# An antibody Fv on the helical face of a DUF5071 protein

The surface covered by this antibody was built mostly from helices and the short loops between them, and it mixed exposed aromatic side chains with many acidic ones. It belonged to a DUF5071 domain-containing protein from Bacillales.

Target sequence: MIKKMDRAQVLPLLPSLLEWIQDMNWPVARGVLELLLTFPEEIVPHVQNVLTLSDDDSWKYFILNHLVNYLPLESRMQFKEYLTRVAEAPTESELYEELNEIAKEILDTI

Starting Fv: VH: QVQLQQPGSELVRPGASVKLSCKASGYSLKKKFIHWVKQRPGQGLEWIGNIFASHGDTNYNEKFKRKATLTVDTSSNTAYMELSSLTSEDSAVYFCTVGLRAYWGQGTSVTVSS VL: DVVMTQTPLSLPVSLGDQASISCRSSQSLQSPIGPNLLHWYLQKPGQSPKLLIYKVSNRFSGVPDRFSGSGSGTDFTLKISRVEAEDLGVYFCSQIDWDSATFGGGTKLEIK

In silico complex, binder last:
Amino acid sequence: MIKKMDRAQVLPLLPSLLEWIQDMNWPVARGVLELLLTFPEEIVPHVQNVLTLSDDDSWKYFILNHLVNYLPLESRMQFKEYLTRVAEAPTESELYEELNEIAKEILDTI
Amino acid sequence: QVQLQQPGSELVRPGASVKLSCKASGYSLKKKFIHWVKQRPGQGLEWIGNIFASHGDTNYNEKFKRKATLTVDTSSNTAYMELSSLTSEDSAVYFCTVGLRAYWGQGTSVTVSS
Amino acid sequence: DVVMTQTPLSLPVSLGDQASISCRSSQSLQSPIGPNLLHWYLQKPGQSPKLLIYKVSNRFSGVPDRFSGSGSGTDFTLKISRVEAEDLGVYFCSQIDWDSATFGGGTKLEIK
């Protein structure tokens, strides 16, 4: 479906592709995640927008656990400030959604 | 505080059905996998299946595919497991858990008594 | 189906001993769509399982640092550096995928 699109066609769709995984439809989400991982630098600002602007902590966990965790080191390092705050000072929702746990996991790889 | 509340015990007759509940408080079940786990007295843990609450999609251990039916009511934040055609082999503690990680119910002890 | 085999089934110890529990999977650990590979739990009598270690080696918050997990492929190990009385109980490993899960048979940690 989208796995053979040209890179220039995919770039403007990156925010929408992040939204597609918000519903966590696992058969579709796997293909979208694999595609997003081929844009390791370009996806970073879009993930940062989700982490800072959304109140959907389940979506944030999914993105951290299944996307950020698999990005190259250079990309993962760009989340260090956010991950440190969540690991050390989670909100109540972030704690219940285990964002502090995934943050610690990723930080251990940086 | 997150809690998964399950009734403590159920006494049922052979051949009947029972519907076990797992009500979450302090935590939305939406966008979560709710798993059910069986433990007979003095024995290990058996995975029964899971349900993804947003879509209602289910996956079952083949052993339980004709025994258990999983549902979820997101408006009441409650997951359910119905066990059918009960026999003495169904006497066990049944746990619900979100993601098989930190949040587990305390379990419902089902006793099938002739 | 993935089969998880734990050894030993019973592990008698004295307090202060080091303990080591093995879990082996029938297939190499798989992560085709998620990082949920292998977890360790402690279950005390009359209680639900409590998460100790997730994804092989990550200690869950609040778990003492005397617990450590390691391994890869098909072989995984939980270690307790100095056993305390509160550590007694039955330990389980699990393998989890989005559509399935399997538990090991359990290891009872008990006093000699």

All structures and outcomes here were computed, and none was tested by experiment. Binder residues carry H: or L: for the heavy or light chain and are numbered sequentially along each, while target residues have no prefix. Each design was compared with its parent, the best design up to that point.

## G to D at position H:99, Y to N at L:54, S to T at L:61

With these mutations, the binder was expected to bind more tightly, and it became the parent. In CDR-L2, L:T61 kept serine's hydrogen bonds to E101 and K104. The smaller framework residue L:N54 gave up tyrosine's hold on E101 and only grazed E105, while position H:99 in CDR-H3 made no lasting contact either way. L:I33 newly packed against L33, but the contacts did not single out a cause.

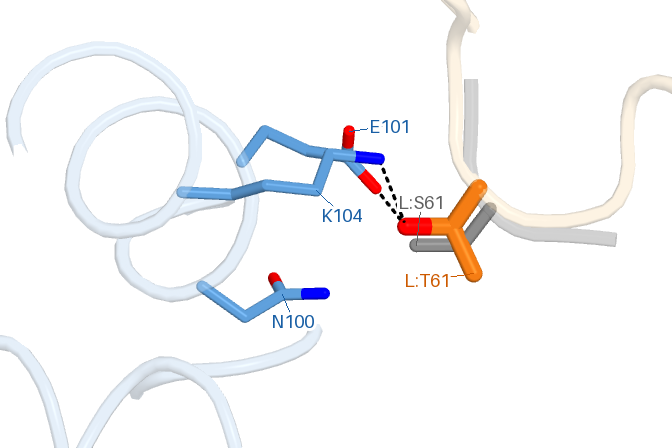
S to T at L:61 near N100, E101 and K104, with the old side chain gray, the new one orange and the target's residues blue. Each close-up shows one of several predicted models, with close polar atoms joined by dashes; the description keeps to bonds found in a majority of the models.

## F to Y at position H:33, F to V at H:52, K to R at L:55

This variant was predicted to show weaker binding than the parent. H:Y33 left W26 for M24, and H:V52 lost phenylalanine's packing on D23 and M24. L:R55 preserved the salt bridge to E105, so the lost aromatic packing in CDR-H1 and CDR-H2 seemed the likelier cost.

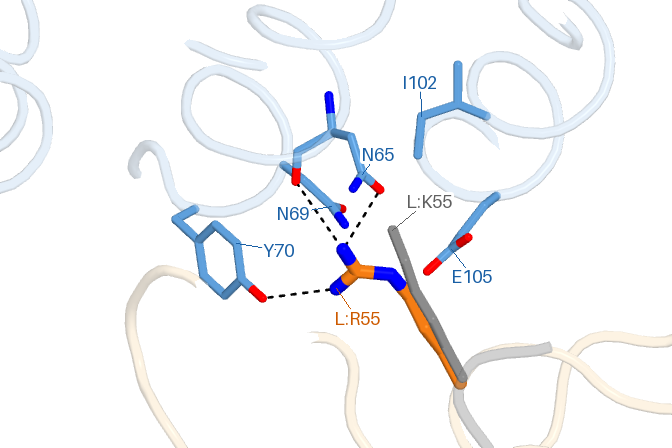
K to R at L:55 near N65, Y70 and E105.

## N to E at position L:54, R to Q at L:59, T to D at L:61

Following these mutations, the modelled complex showed severely impaired binding and a different pose. None of the new residues held the target, and position L:61 lost its hydrogen bonds to E101 and K104. Adding two carboxylates and removing a positive charge probably suited the acidic helix bearing E101 and E105 poorly.

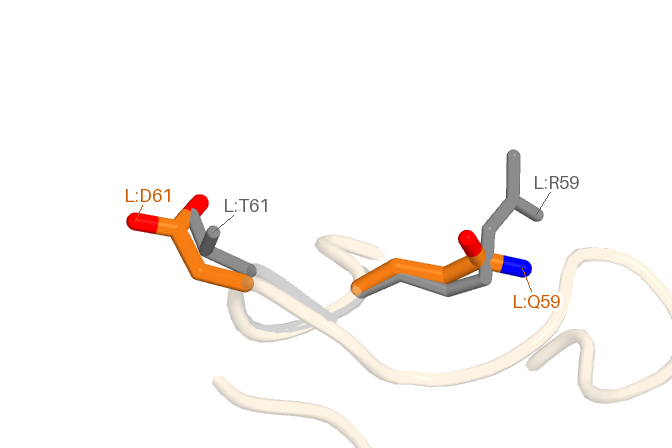
T to D at L:61 and R to Q at L:59, with the old binder overlaid on the new pose and no target residue near enough to draw.

## K to N at position H:31, R to L at L:59, T to V at L:61

With these mutations, the binder was expected to bind less tightly. In a shifted pose, H:N31 in CDR-H1 met S58 and F62 but lacked lysine's salt bridge to D56, and L:L59 merely brushed D108. L:V61 matched threonine's shape without its hydroxyl, and the loss of its hydrogen bonds to E101 and K104 may have contributed.

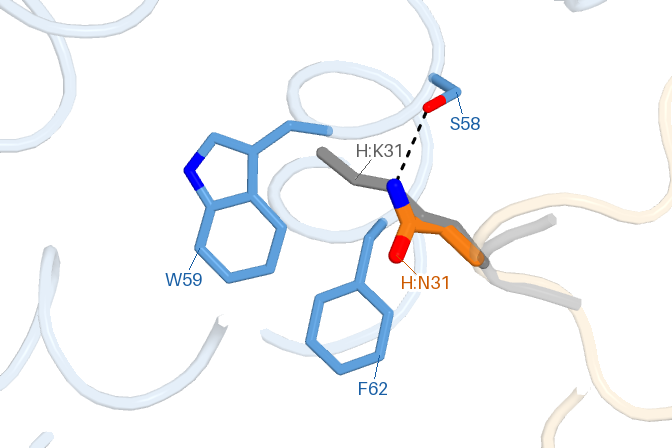
K to N at H:31 near S58, W59 and F62, with the old binder overlaid on the new pose.

## F to Y at position H:52, N to D at L:58, F to Y at L:60

This variant was predicted to bind far more weakly than the parent, and no reliable pose emerged. In the parent, H:F52 had rested on D23 and M24, L:N58 on E105 and L:F60 on E101. An aspartate beside E105 could have been repelled, though the three effects could not be separated.

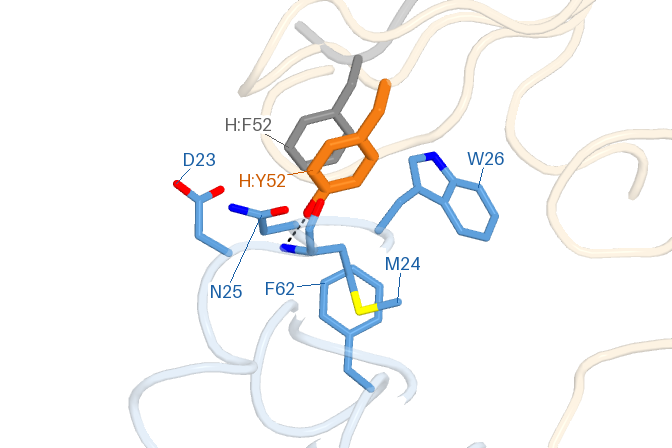
F to Y at H:52 near D23, M24 and W26.

## I to M at position L:33

Following this CDR-L1 mutation, the modelled complex showed essentially unchanged binding, and the parent was retained. Isoleucine had packed against the target's L33, E34 and L37. Methionine kept L37 and made a backbone hydrogen bond to Y70, apparently an even exchange.

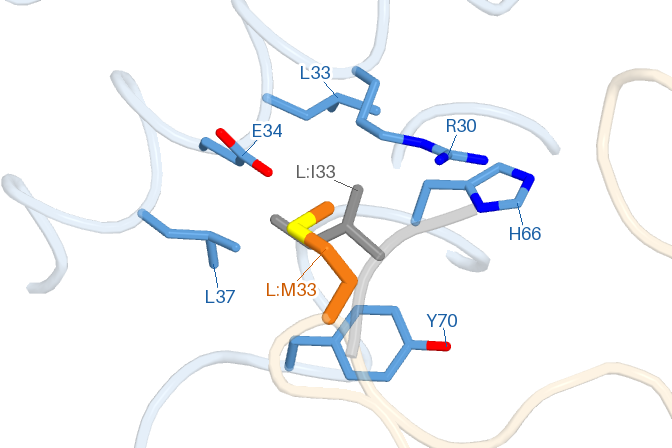
I to M at L:33 near the target's L33, E34, L37 and Y70.

## K to Q at position H:31, R to N at H:101, R to A at L:59

With these mutations, the binder was expected to bind much less tightly, and its placement was uncertain. H:K31 had paired with D56, and H:R101 in CDR-H3 with E98. Removing three positive charges at once probably weakened attraction to the acidic surface.

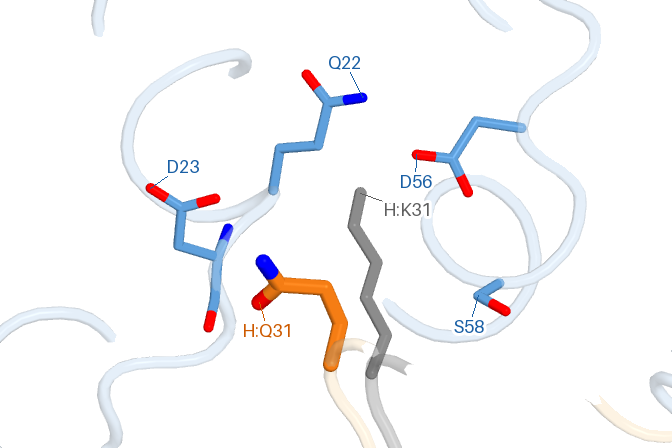
K to Q at H:31 near Q22, D56 and S58, with the variant overlaid on the earlier pose.

## Y to W at position H:103, T to R at L:61

This variant was predicted to show weaker binding than the parent. H:W103 in CDR-H3 lost tyrosine's hydrogen bond to the Y96 backbone. L:R61 formed a salt bridge with E101 but surrendered threonine's hydrogen bonds, suggesting that a new charge pair could not repay the loss of both hydroxyls.

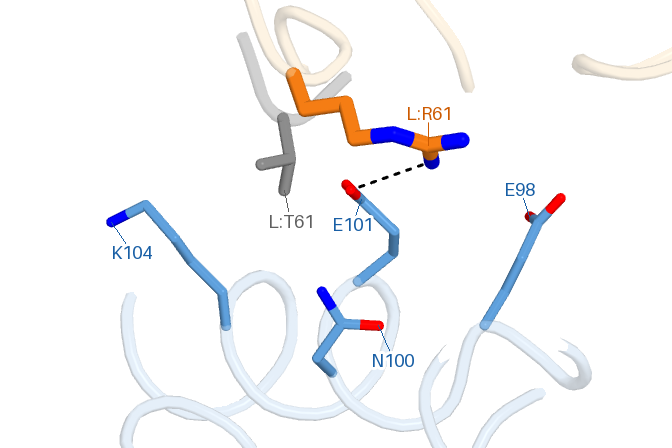
T to R at L:61 near E98, E101 and K104.

## K to Y at position H:31

Following this mutation, the modelled complex showed improved binding, and the design became the parent. Lysine's salt bridge to D56 gave way to a ring packed against Q22, S58, W59 and F62. The pose shifted, bringing H:F52 onto W26 and F62. Covering this aromatic patch was apparently worth more than an exposed charge pair.

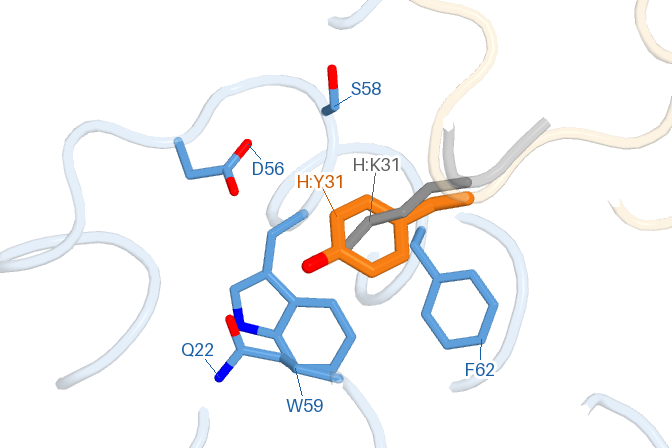
K to Y at H:31 near Q22, D56, S58, W59 and F62, with the old binder overlaid on the new pose.

## I to L at position L:33, K to Y at L:55

With these mutations, the binder was expected to bind much less tightly, and no dependable pose was found. L:I33 had only skimmed L37 and Y70, whereas L:K55 in CDR-L2 had bonded to N69 and lain against E105. Losing a flexible cation beside that glutamate was the more plausible cause.

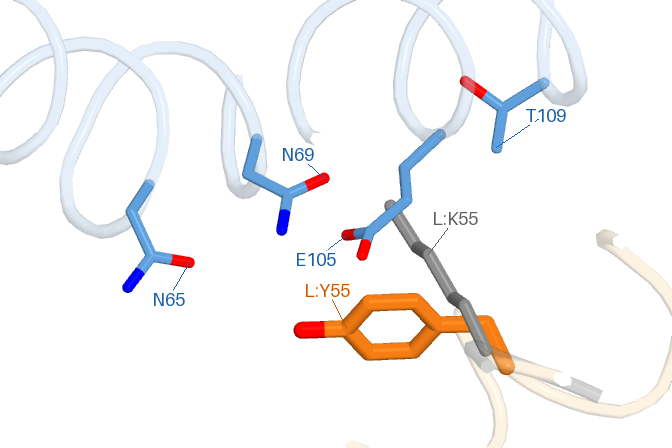
K to Y at L:55 near N65, N69 and E105, with the variant overlaid on the earlier pose.

## P to G at position L:35

This variant was predicted to bind far more weakly than the parent. Proline had packed on Y70, and glycine made no lasting contact. L:N54 also lost its packing on E105 and L:K55 its bond to N69, so proline's rigid ring may have organized CDR-L1 and its neighbors.

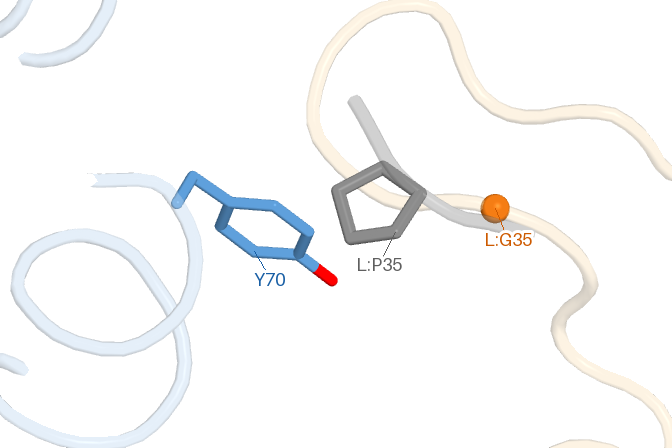
P to G at L:35 near Y70.

## Y to N at position H:31, H to D at H:55, N to Y at L:54

Following these mutations, the modelled complex showed impaired binding in a shifted pose. H:N31 bonded to S58 and still met F62, but no longer covered Q22 or W59. H:D55 in CDR-H2 traded histidine's contacts with D23, M24 and N25 for a bond to the W26 backbone. L:Y54 reached D108, which apparently did not offset the lost heavy-chain packing.

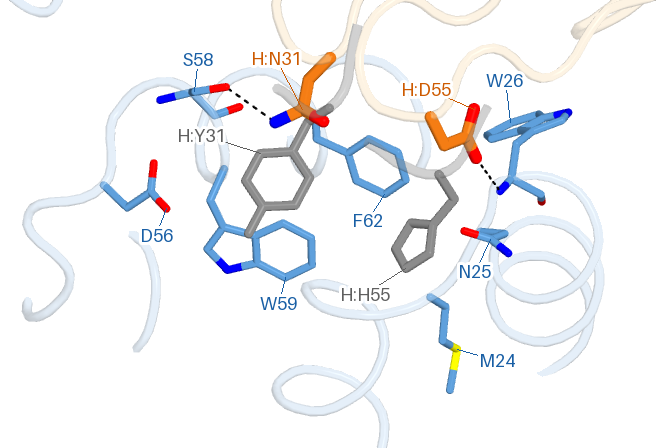
Y to N at H:31 and H to D at H:55 near M24, W26, S58 and F62.

## S to R at position H:28, D to W at H:57

With these mutations, the binder was expected to bind much less tightly, and it had no credible pose. H:S28 in CDR-H1 had been only lightly engaged, but H:D57 in CDR-H2 had fitted against N25, W26 and P27 and bonded to the W26 backbone. Tryptophan could not accept that hydrogen bond and may have been too bulky.

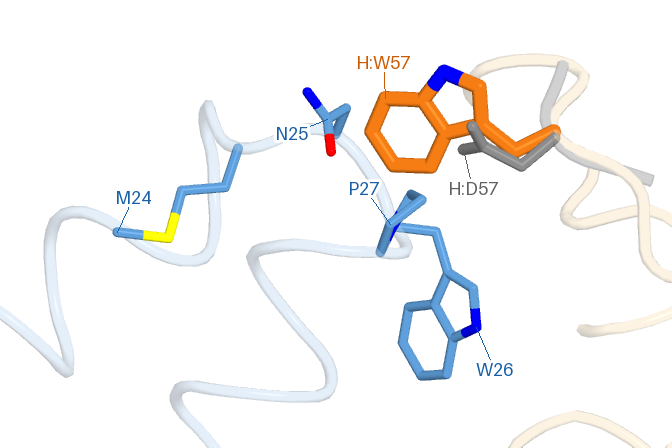
D to W at H:57 near N25, W26 and P27.

## K to R at position H:32, F to Y at H:52

This variant was predicted to show stronger binding than the parent, and replaced it. H:R32 in CDR-H1 kept lysine's contacts with Y61 and E97, while its broad guanidinium group also reached E98 and the E97 backbone. H:Y52 added N25 to its packing on W26 and F62. That tyrosine had earlier appeared in a much poorer design, so its effect probably depended on the surrounding mutations.

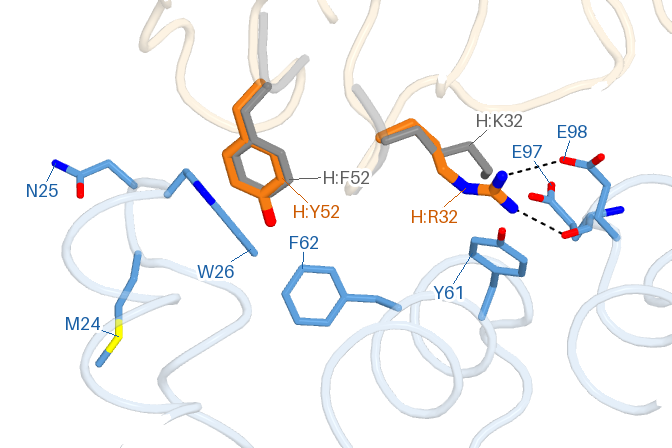
K to R at H:32 and F to Y at H:52 near W26, Y61, F62, E97 and E98.

## F to S at position H:33, Y to A at H:52

Following these mutations, the modelled complex showed severely impaired binding. Both rings had packed on W26, and H:Y52 also on F62, whereas serine and alanine reached only N25. Small side chains apparently could not cover this aromatic surface.

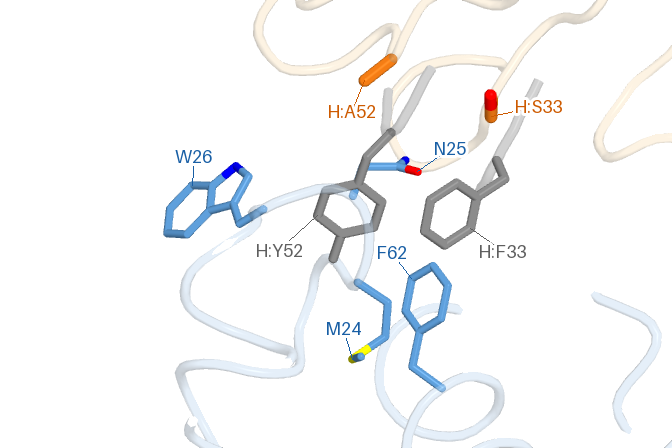
F to S at H:33 and Y to A at H:52 near N25, W26 and F62.

## G to A at position H:26, R to K at H:101, F to K at L:60

With these mutations, the binder was expected to bind more tightly, and it became the parent. H:A26 in CDR-H1 turned a glancing contact with Y96 into packing. H:K101 exchanged arginine's salt bridge, by then with E105, for a hydrogen bond to Y61. L:K60 still lay against E101 and now complemented its charge. Any of these could have contributed.

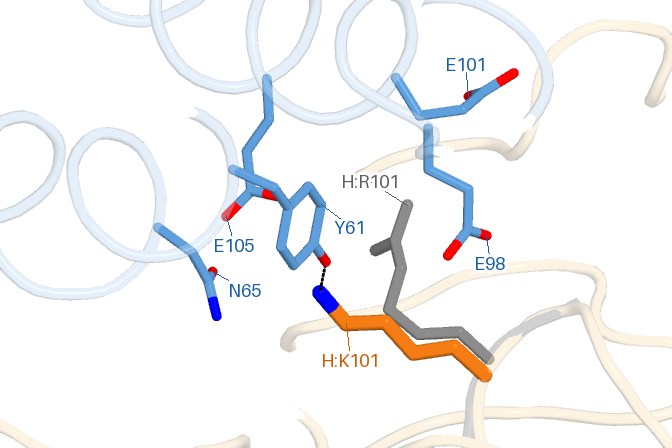
R to K at H:101 near Y61, E98 and E105.

## D to N at position H:99, S to F at L:31, I to L at L:33

This variant was predicted to show weaker binding than the parent. L:F31 in CDR-L1 gained packing on Y70, but L:L33 lost isoleucine's contact with E34. H:N99 grazed Y61 as aspartate had, yet the nearby H:R32 lost its salt bridge to E98, perhaps an indirect cost.

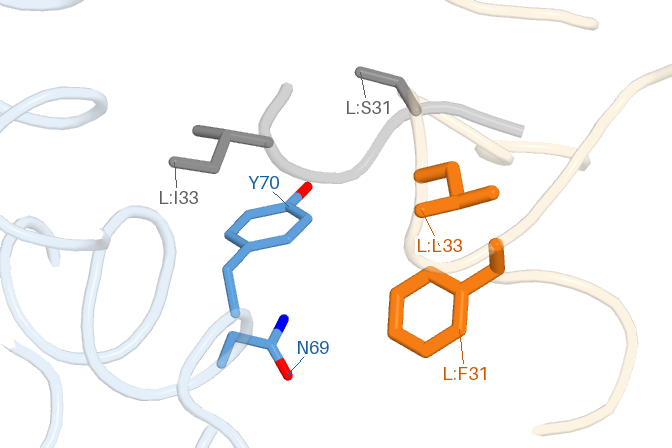
S to F at L:31 and I to L at L:33 near N69 and Y70, with the old binder overlaid on the new pose.

## Y to F at position H:103, P to R at L:35, N to K at L:58

Following these mutations, the modelled complex showed severely impaired binding. H:F103 stayed on E98 but lacked the hydroxyl that had bonded to the Y96 backbone, and L:K58 sat more loosely on E105 than asparagine had. L:R35 bonded to the N69 backbone but approached the like-charged R76. It also removed a proline that, though by then without steady contact, may have shaped the loop.

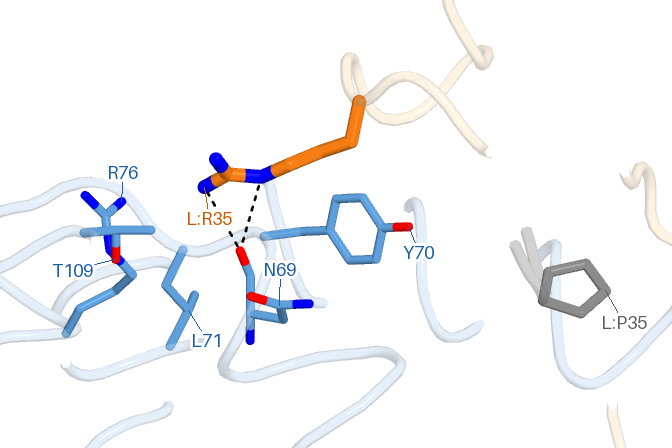
P to R at L:35 near N69, Y70 and R76, with the old binder overlaid on the new pose.

## The best design and what the target favored

The best design carried H:A26, H:Y31, H:R32, H:Y52, H:D99, H:K101, L:N54, L:K60 and L:T61. It had a confidently modelled interface and was predicted to bind far more strongly than the starting Fv.

Final Fv: VH: QVQLQQPGSELVRPGASVKLSCKASAYSLKYRFIHWVKQRPGQGLEWIGNIYASHGDTNYNEKFKRKATLTVDTSSNTAYMELSSLTSEDSAVYFCTVDLKAYWGQGTSVTVSS VL: DVVMTQTPLSLPVSLGDQASISCRSSQSLQSPIGPNLLHWYLQKPGQSPKLLINKVSNRKTGVPDRFSGSGSGTDFTLKISRVEAEDLGVYFCSQIDWDSATFGGGTKLEIK

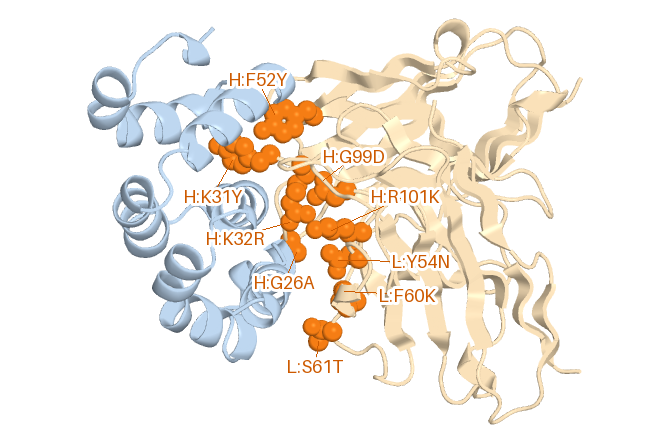
The final complex, with the target pale blue, the binder pale orange and side chains that differ from the start as orange spheres.

The predictions favored aromatic rings at H:31, H:33 and H:52 over W26, W59 and F62, with histidine at H:55 and aspartate at H:57 alongside N25. On the acidic side, they favored cations at H:32, L:55 and L:60 facing E98, E105 and E101, and another at H:101. Hydroxyls suited H:103, at the Y96 backbone, and L:61, at E101. Single mutations supported tyrosine at H:31 and proline at L:35 most directly, while the other preferences were inferred from combinations.

The predictions argued against shrinking the rings over W26, putting bulk at H:57, replacing L:P35, and adding carboxylates in or beside CDR-L2. Positive charge appeared useful where it met an acidic partner, but not near R76 or in place of a well-placed hydroxyl.